# Substitutions in a minibinder against the flavin reductase RutF

The target was the NADH-FMN oxidoreductase RutF, of the flavin reductase (DIM6/NTAB) family, from Actinomycetes.

Target sequence: MARVCTPVCVATTLDRGRPHGTTVSAFTSLSMSPPMVLMALDRGSDLLALIRRTGRLGLNILAGGQSDLALCFARKGADKFADAEWSAESGAARLAGAAAWVGCAVSDLIDGGDHVIVLGTVLRAEAADAAPLTYHARTFGTHCPNADCLNAACACSRGV

Starting binder: RSLEEAMEELEKAEREMLELLKKAKKSGKGLSSEQMEEQFQKSQAIFLAFLIELAEEKKKKNN

Folding the sequences together gives this model.
């Protein structure tokens, strides 16, 4: 059983100018040439239904210190974006302060049982100098510069 | 560990993931195998390590 720290993102799209987003941890890089990402969404995901229409996906890879934002977008709520600072980019909603932004065009949807695997071709990517928010064993954290952060429980304090 | 080393590890994980996706597509089964899940978790750990090294590199350039 893997006890690996993972990054956390808020995945977004824009539907006729209206932003939509949800917190996702099931994502990774797929290719450097061409640049591509991969994300798994539950078959019943509202975000999945929307990106089938919009063809656009934004990954806001959260920074350490953004655990409240991760919690906000993990909950059901009518107005997740009311208190979030965001802008339209690459057909999706880019959240302020993220460790990295990846704006994508959806290039394929692969059936994976109770999940759909979404492949995205990167249109634009930008990285900040902020360490990514990590998630492990239901705990948020930030980068810890020892080997335990790569393969073990990462209980690093928030904002370190 | 350097950004170059993290990038090399990421590229290897990406190739492994692509091969697994090709196998899944070829078999015609949309089966989420234990292999797919294991590869996904491995790729995520390597991607996180890459993001950490990238952030450190950006800090150096901003100084």
């Amino acid at each position: 059983m893997a006890r690996v720290c993972t990054p956390v993102c808020v995945a977004t799209t824009l539907d006729r100018g209206r932003p939509h987003g949800t917190t996702v941890s099931a994502f990774t890089s797929l290719s450097m040439s061409p640049p591509m990402v991969l994300m798994a969404l539950d078959r019943g995901s509202d975000l999945l239904a929307l990106i089938r229409r919009t063809g656009r996906l934004g990954l806001n890879i959260l920074a350490g210190g953004q655990s409240d934002l991760a919690l906000c977008f993990a909950r059901k709520g009518a107005d997740k974006f009311a208190d979030a600072e965001w802008s339209a980019e690459s057909g999706a909603a880019r959240l302020a302060g993220a460790a990295a932004w990846v704006g994508c065009a959806v290039s394929d949807l692969i059936d994976g049982g109770d999940h759909v695997i979404v492949l995205g071709t990167v249109l634009r990517a930008e990285a900040a100098d902020a360490a990514p928010l990590t998630y492990h064993a239901r705990t948020f954290g930030t980068h810890c510069p020892n080997a335990d952060c790569l393969n073990a429980a990462c209980a690093c304090s928030r904002g370190v | 560990r350097s950004l170059e080393e993290a990038m090399e590890e990421l590229e290897k994980a990406e190739r492994e993931m692509l091969e697994l996706l090709k196998k899944a597509k070829k078999s015609g089964k949309g089966l989420s195998s234990e292999q797919m899940e294991e590869q996904f978790q491995k790729s995520q750990a390597i991607f996180l390590a890459f993001l950490i090294e990238l952030a450190e590199e950006k800090k150096k350039k901003n100084n």

Every structure here was computed rather than measured, and every binding outcome is a prediction drawn from a modeled interface.

## L to P at position 21, F to M at 40, F to H at 47

Together, these substitutions were predicted to weaken binding severely, and the mutant could not be placed reliably. Binder L21 had rested on target L30 and I110, while F40 and F47 covered patches around target F27. Proline may have disrupted the first helix, and histidine may have been too polar, but their effects could not be separated. The starting sequence remained the working design.

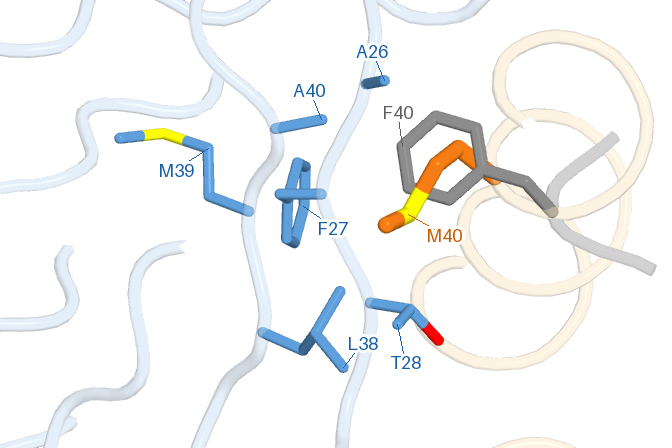
F to M at position 40 beside target A26, F27 and L38, with the old side chain gray, the new one orange and target residues blue. Here and below, any dashes link polar atoms that lie close in one sampled model; some don't hold up in repeat predictions, and the text doesn't count them.

## F to V at position 40

Valine here left predicted binding essentially unchanged and was not kept. It touched only target A26, giving up the ring's contacts with F27 and L38, so an aromatic side chain seemed dispensable at this second-helix position.

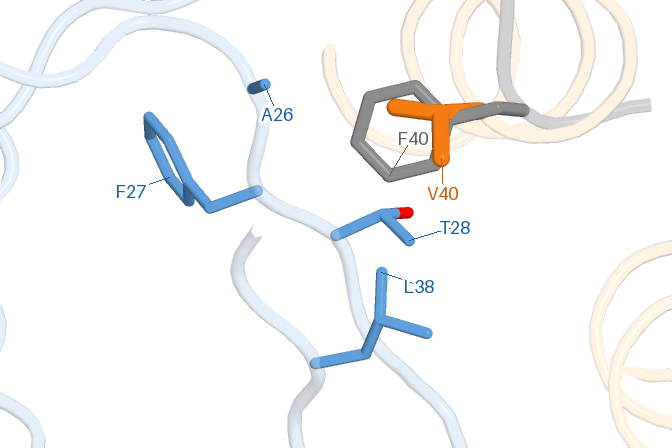
F to V at position 40, with target A26, F27, T28 and L38.

## A to V at position 45

This substitution made no appreciable difference to predicted binding. Alanine had grazed target V4 and C5; valine settled against V4, and binder E11 picked up target M32. These contacts apparently added little, and alanine stayed.

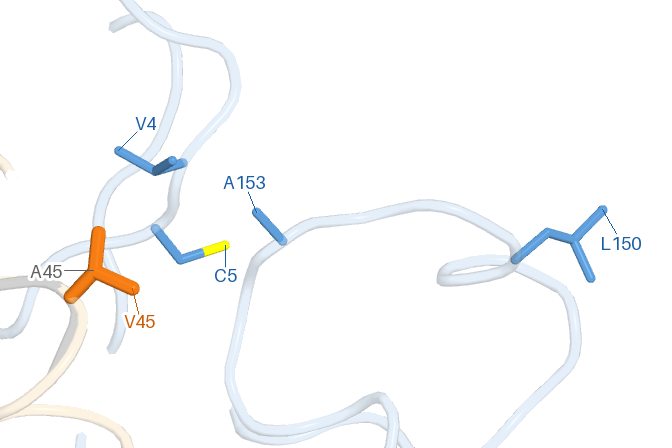
A to V at position 45, near target V4 and C5.

## E to Q at position 14

Glutamine in this first-helix position was predicted to weaken binding. It preserved the hydrogen bond to target S29 but lost the one to the M32 backbone, and binder L10 slipped off that methionine. A carboxylate, with two accepting oxygens, probably suited this site better than an amide.

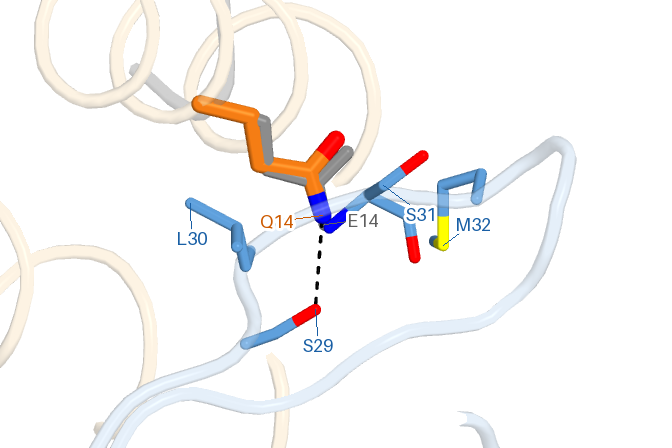
E to Q at position 14, against target S29 through M32.

## E to R at position 14

With arginine, the prediction was for much weaker binding. No trustworthy pose emerged, but a long, positive hydrogen-bond donor seemed a poor replacement for the glutamate that had bridged target S29 and M32.

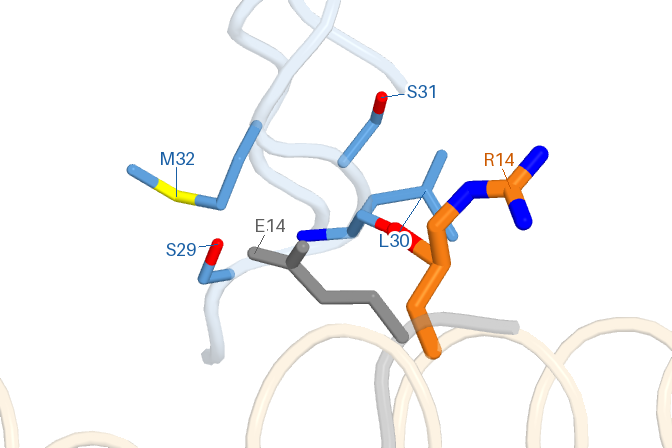
E to R at position 14, with target S29 through M32.

## E to K at position 14

Lysine, too, was predicted to weaken binding sharply, leaving the binder's placement uncertain. Like arginine, its side chain could not accept a hydrogen bond from the target backbone. Both fared worse than neutral glutamine, suggesting that positive charge or extra length carried a further cost.

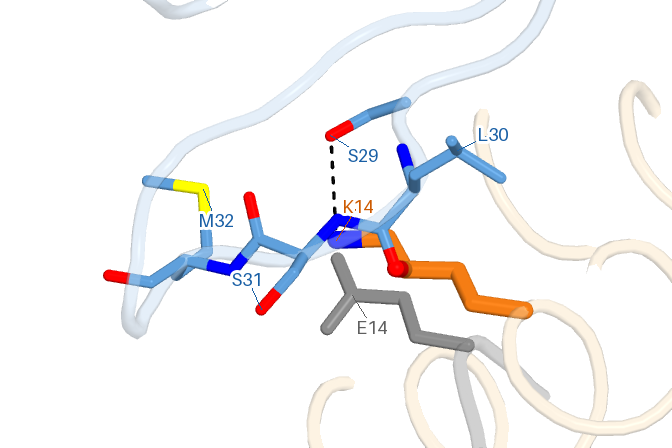
E to K at position 14, beside target S29 through M32.

## M to W at position 36

Tryptophan was predicted to strengthen binding, and this mutant became the working design. Near the start of the second helix, methionine had hardly reached target I117. The indole lay against both I117 and L38, plausibly burying more of the hydrophobic surface of those strands.

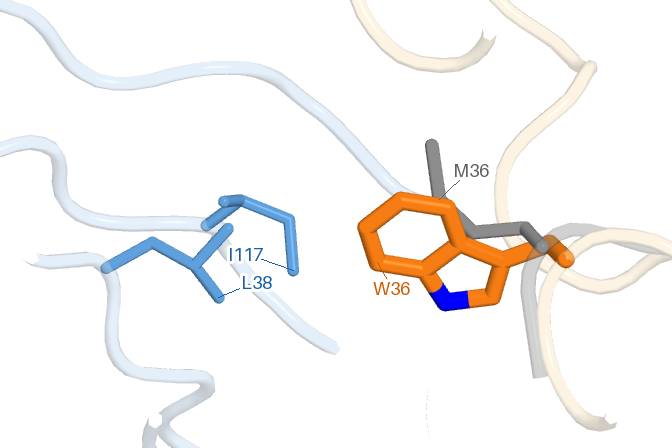
M to W at position 36, with target L38 and I117.

## E to Q at position 14, alongside W36

In this background, glutamine was again predicted to weaken binding. The hydrogen bond to the target M32 backbone disappeared once more, and binder K25 lost touch with target I110. The repeat supported a preference for glutamate, which was retained.

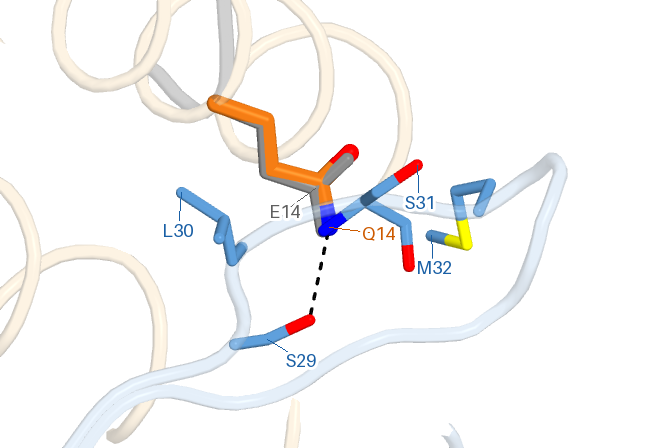
E to Q at position 14, near target S29 through M32.

## L to T at position 10

Predicted binding weakened with threonine. From the first helix, leucine had spanned target S29 and M32, whereas threonine reached only M32. The shorter, more polar side chain probably covered this surface less well.

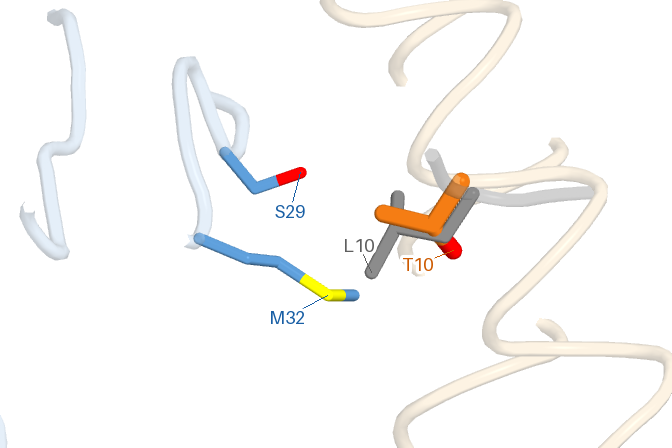
L to T at position 10, with target S29 and M32.

## L to H at position 10

Histidine was predicted to weaken binding greatly, and there was no dependable pose to inspect. Taken with threonine, it suggested that the surface formed by target S29 and M32 favored a nonpolar partner of leucine's shape.

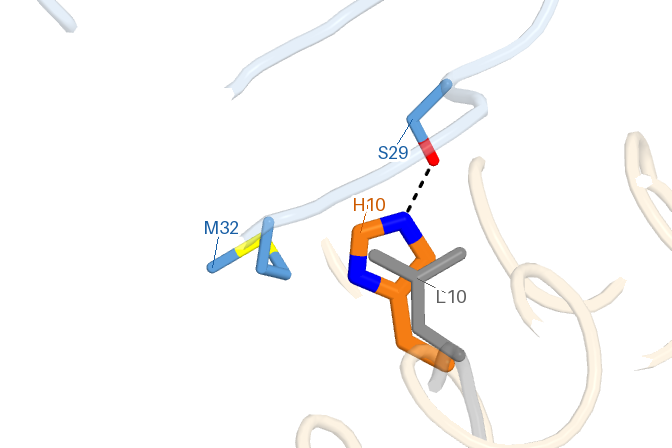
L to H at position 10, beside target S29 and M32.

## L to V at position 48

Shortening this leucine to valine was predicted to weaken binding. From the middle of the second helix, L48 had nestled among target C5, T6, P7, P132 and T134; valine retained only P7. Binder L51 shifted from target P7 to P132, and binder A55 met target A130, but this apparently did not compensate for the underfilled pocket.

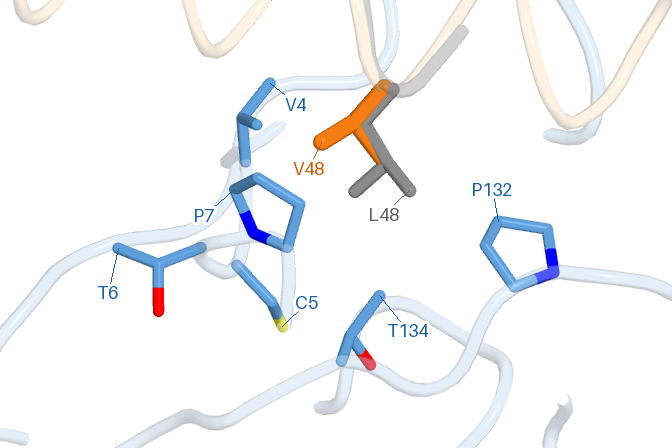
L to V at position 48, among target C5, T6, P7, P132 and T134.

## M to F at position 17, L to K at 18, F to M at 40

This combination was predicted to strengthen binding, and all three substitutions entered the working design. Binder F17 kept methionine's contacts with target L30 and L38 and added T28. K18 still lay along target L30 while forming a hydrogen bond to S31, a natural use of lysine's nonpolar stem and polar tip. M40 held most of the former ring's contacts, and binder L21 gained target L119. The new first-helix contacts offered a plausible explanation, although none of these substitutions was tested alone.

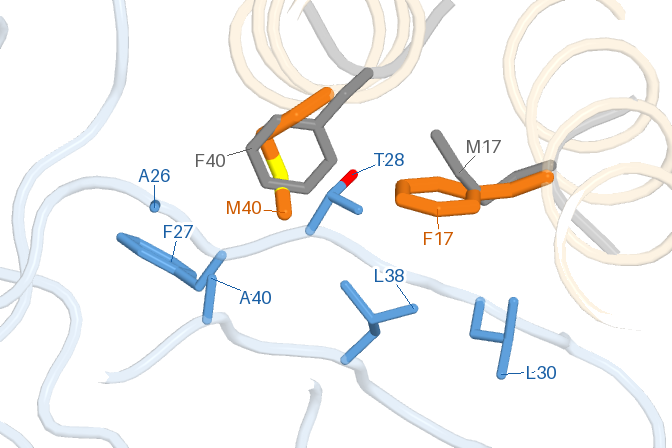
F to M at position 40 and M to F at position 17, with target A26, F27, T28, L30 and L38.

## S to K at position 33

Stronger binding was predicted for lysine, which was carried forward. Serine had only brushed target D114, whereas lysine formed a salt bridge with that loop residue. Nearby, binder L31 gained a main-chain hydrogen bond with target D111, and W36 added contact with target A40 and a hydrogen bond to the G112 backbone. The charge pair may have helped seat this whole end of the binder.

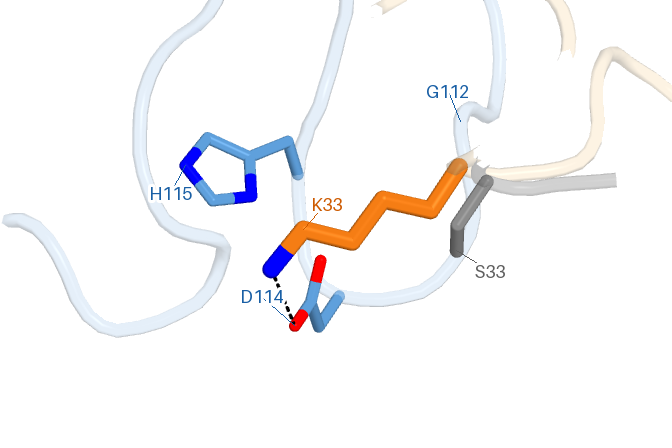
S to K at position 33, near target G112, D114 and H115.

## A to V at position 55

Valine was predicted to weaken binding and was dropped. Late in the second helix, alanine had skimmed the target loop from A128 to A131, and valine pressed against D129, A130 and A131. The added contact did not explain the loss, though crowding was a possibility.

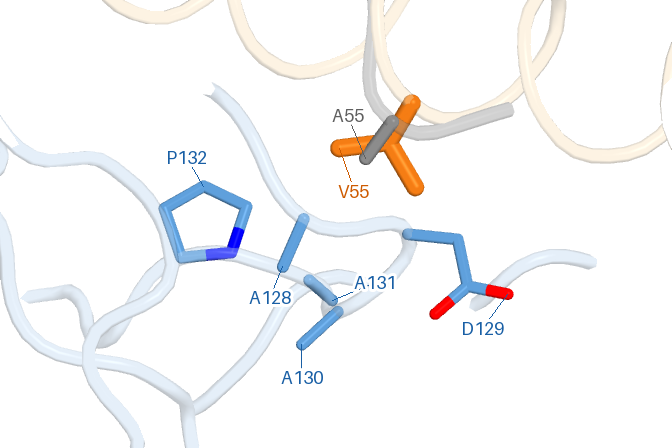
A to V at position 55, against target A128 through P132.

## E to Q at position 14, K to S at 33, W to I at 36

Binding was predicted to weaken in this triple mutant. S33 gave up the salt bridge to target D114, and I36 lost target A40, H115 and the hydrogen bond to G112. Binder S43 also lost its backbone hydrogen bond to target T28. Q14 matched the contacts of glutamate, which by now lacked its bond to target M32. Each substitution could have contributed.

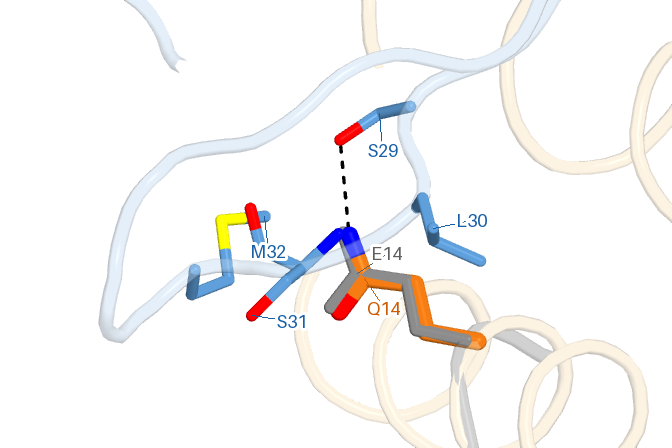
E to Q at position 14, with target S29 through M32.

## M to H at position 7, A to S at 24, N to R at 62

These substitutions were jointly predicted to weaken binding. H7 still touched target M32, position 24 still had no steady partner, and R62 replaced a hydrogen bond to target D129 with a salt bridge. However, binder L31 and W36 lost their hydrogen bonds to target D111 and G112, and W36 left target H115. Those losses may have outweighed the new charge pair, but could not be traced to one substitution.

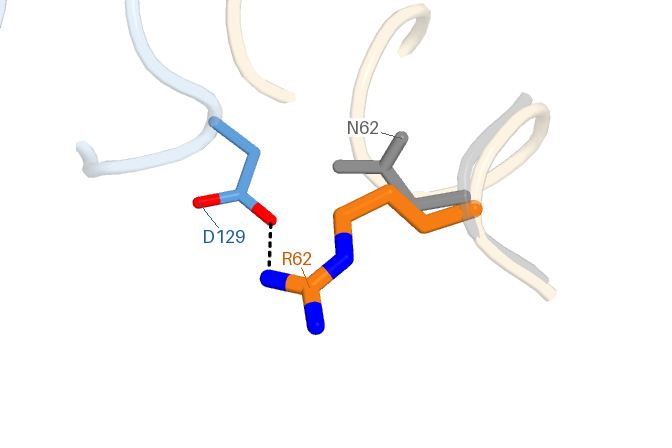
N to R at position 62, with target D129.

## The final design and what the target favored

The best design carried M to F at position 17, L to K at 18, S to K at 33, M to W at 36 and F to M at 40. It was predicted to bind far more strongly than the starting binder, with a confidently modeled interface.

Final binder: RSLEEAMEELEKAEREFKELLKKAKKSGKGLSKEQWEEQMQKSQAIFLAFLIELAEEKKKKNN

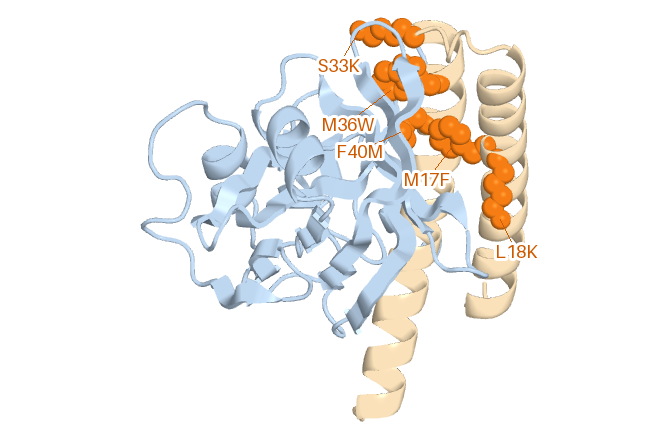
The final complex, with the target pale blue, the binder pale orange and side chains that differ from the start as orange spheres.

On the binder's first helix, the predictions favored leucine at 10 and glutamate at 14 against target S29 through M32, with F17 and K18 supported only in combination with M40. On the second, they favored a positive side chain at 33 for target D114, a large aromatic at 36 near target I117, and leucine's full reach at 48. Position 40 tolerated smaller hydrophobic residues. Binder L21, Q44 and F47 also sat in the interface but were never varied alone.

The changes to avoid, by these predictions, were polar residues at 10, an amide or positive charge at 14, a shorter side chain at 48 and added bulk at 55. Proline within a helix remained suspect on general chemical grounds.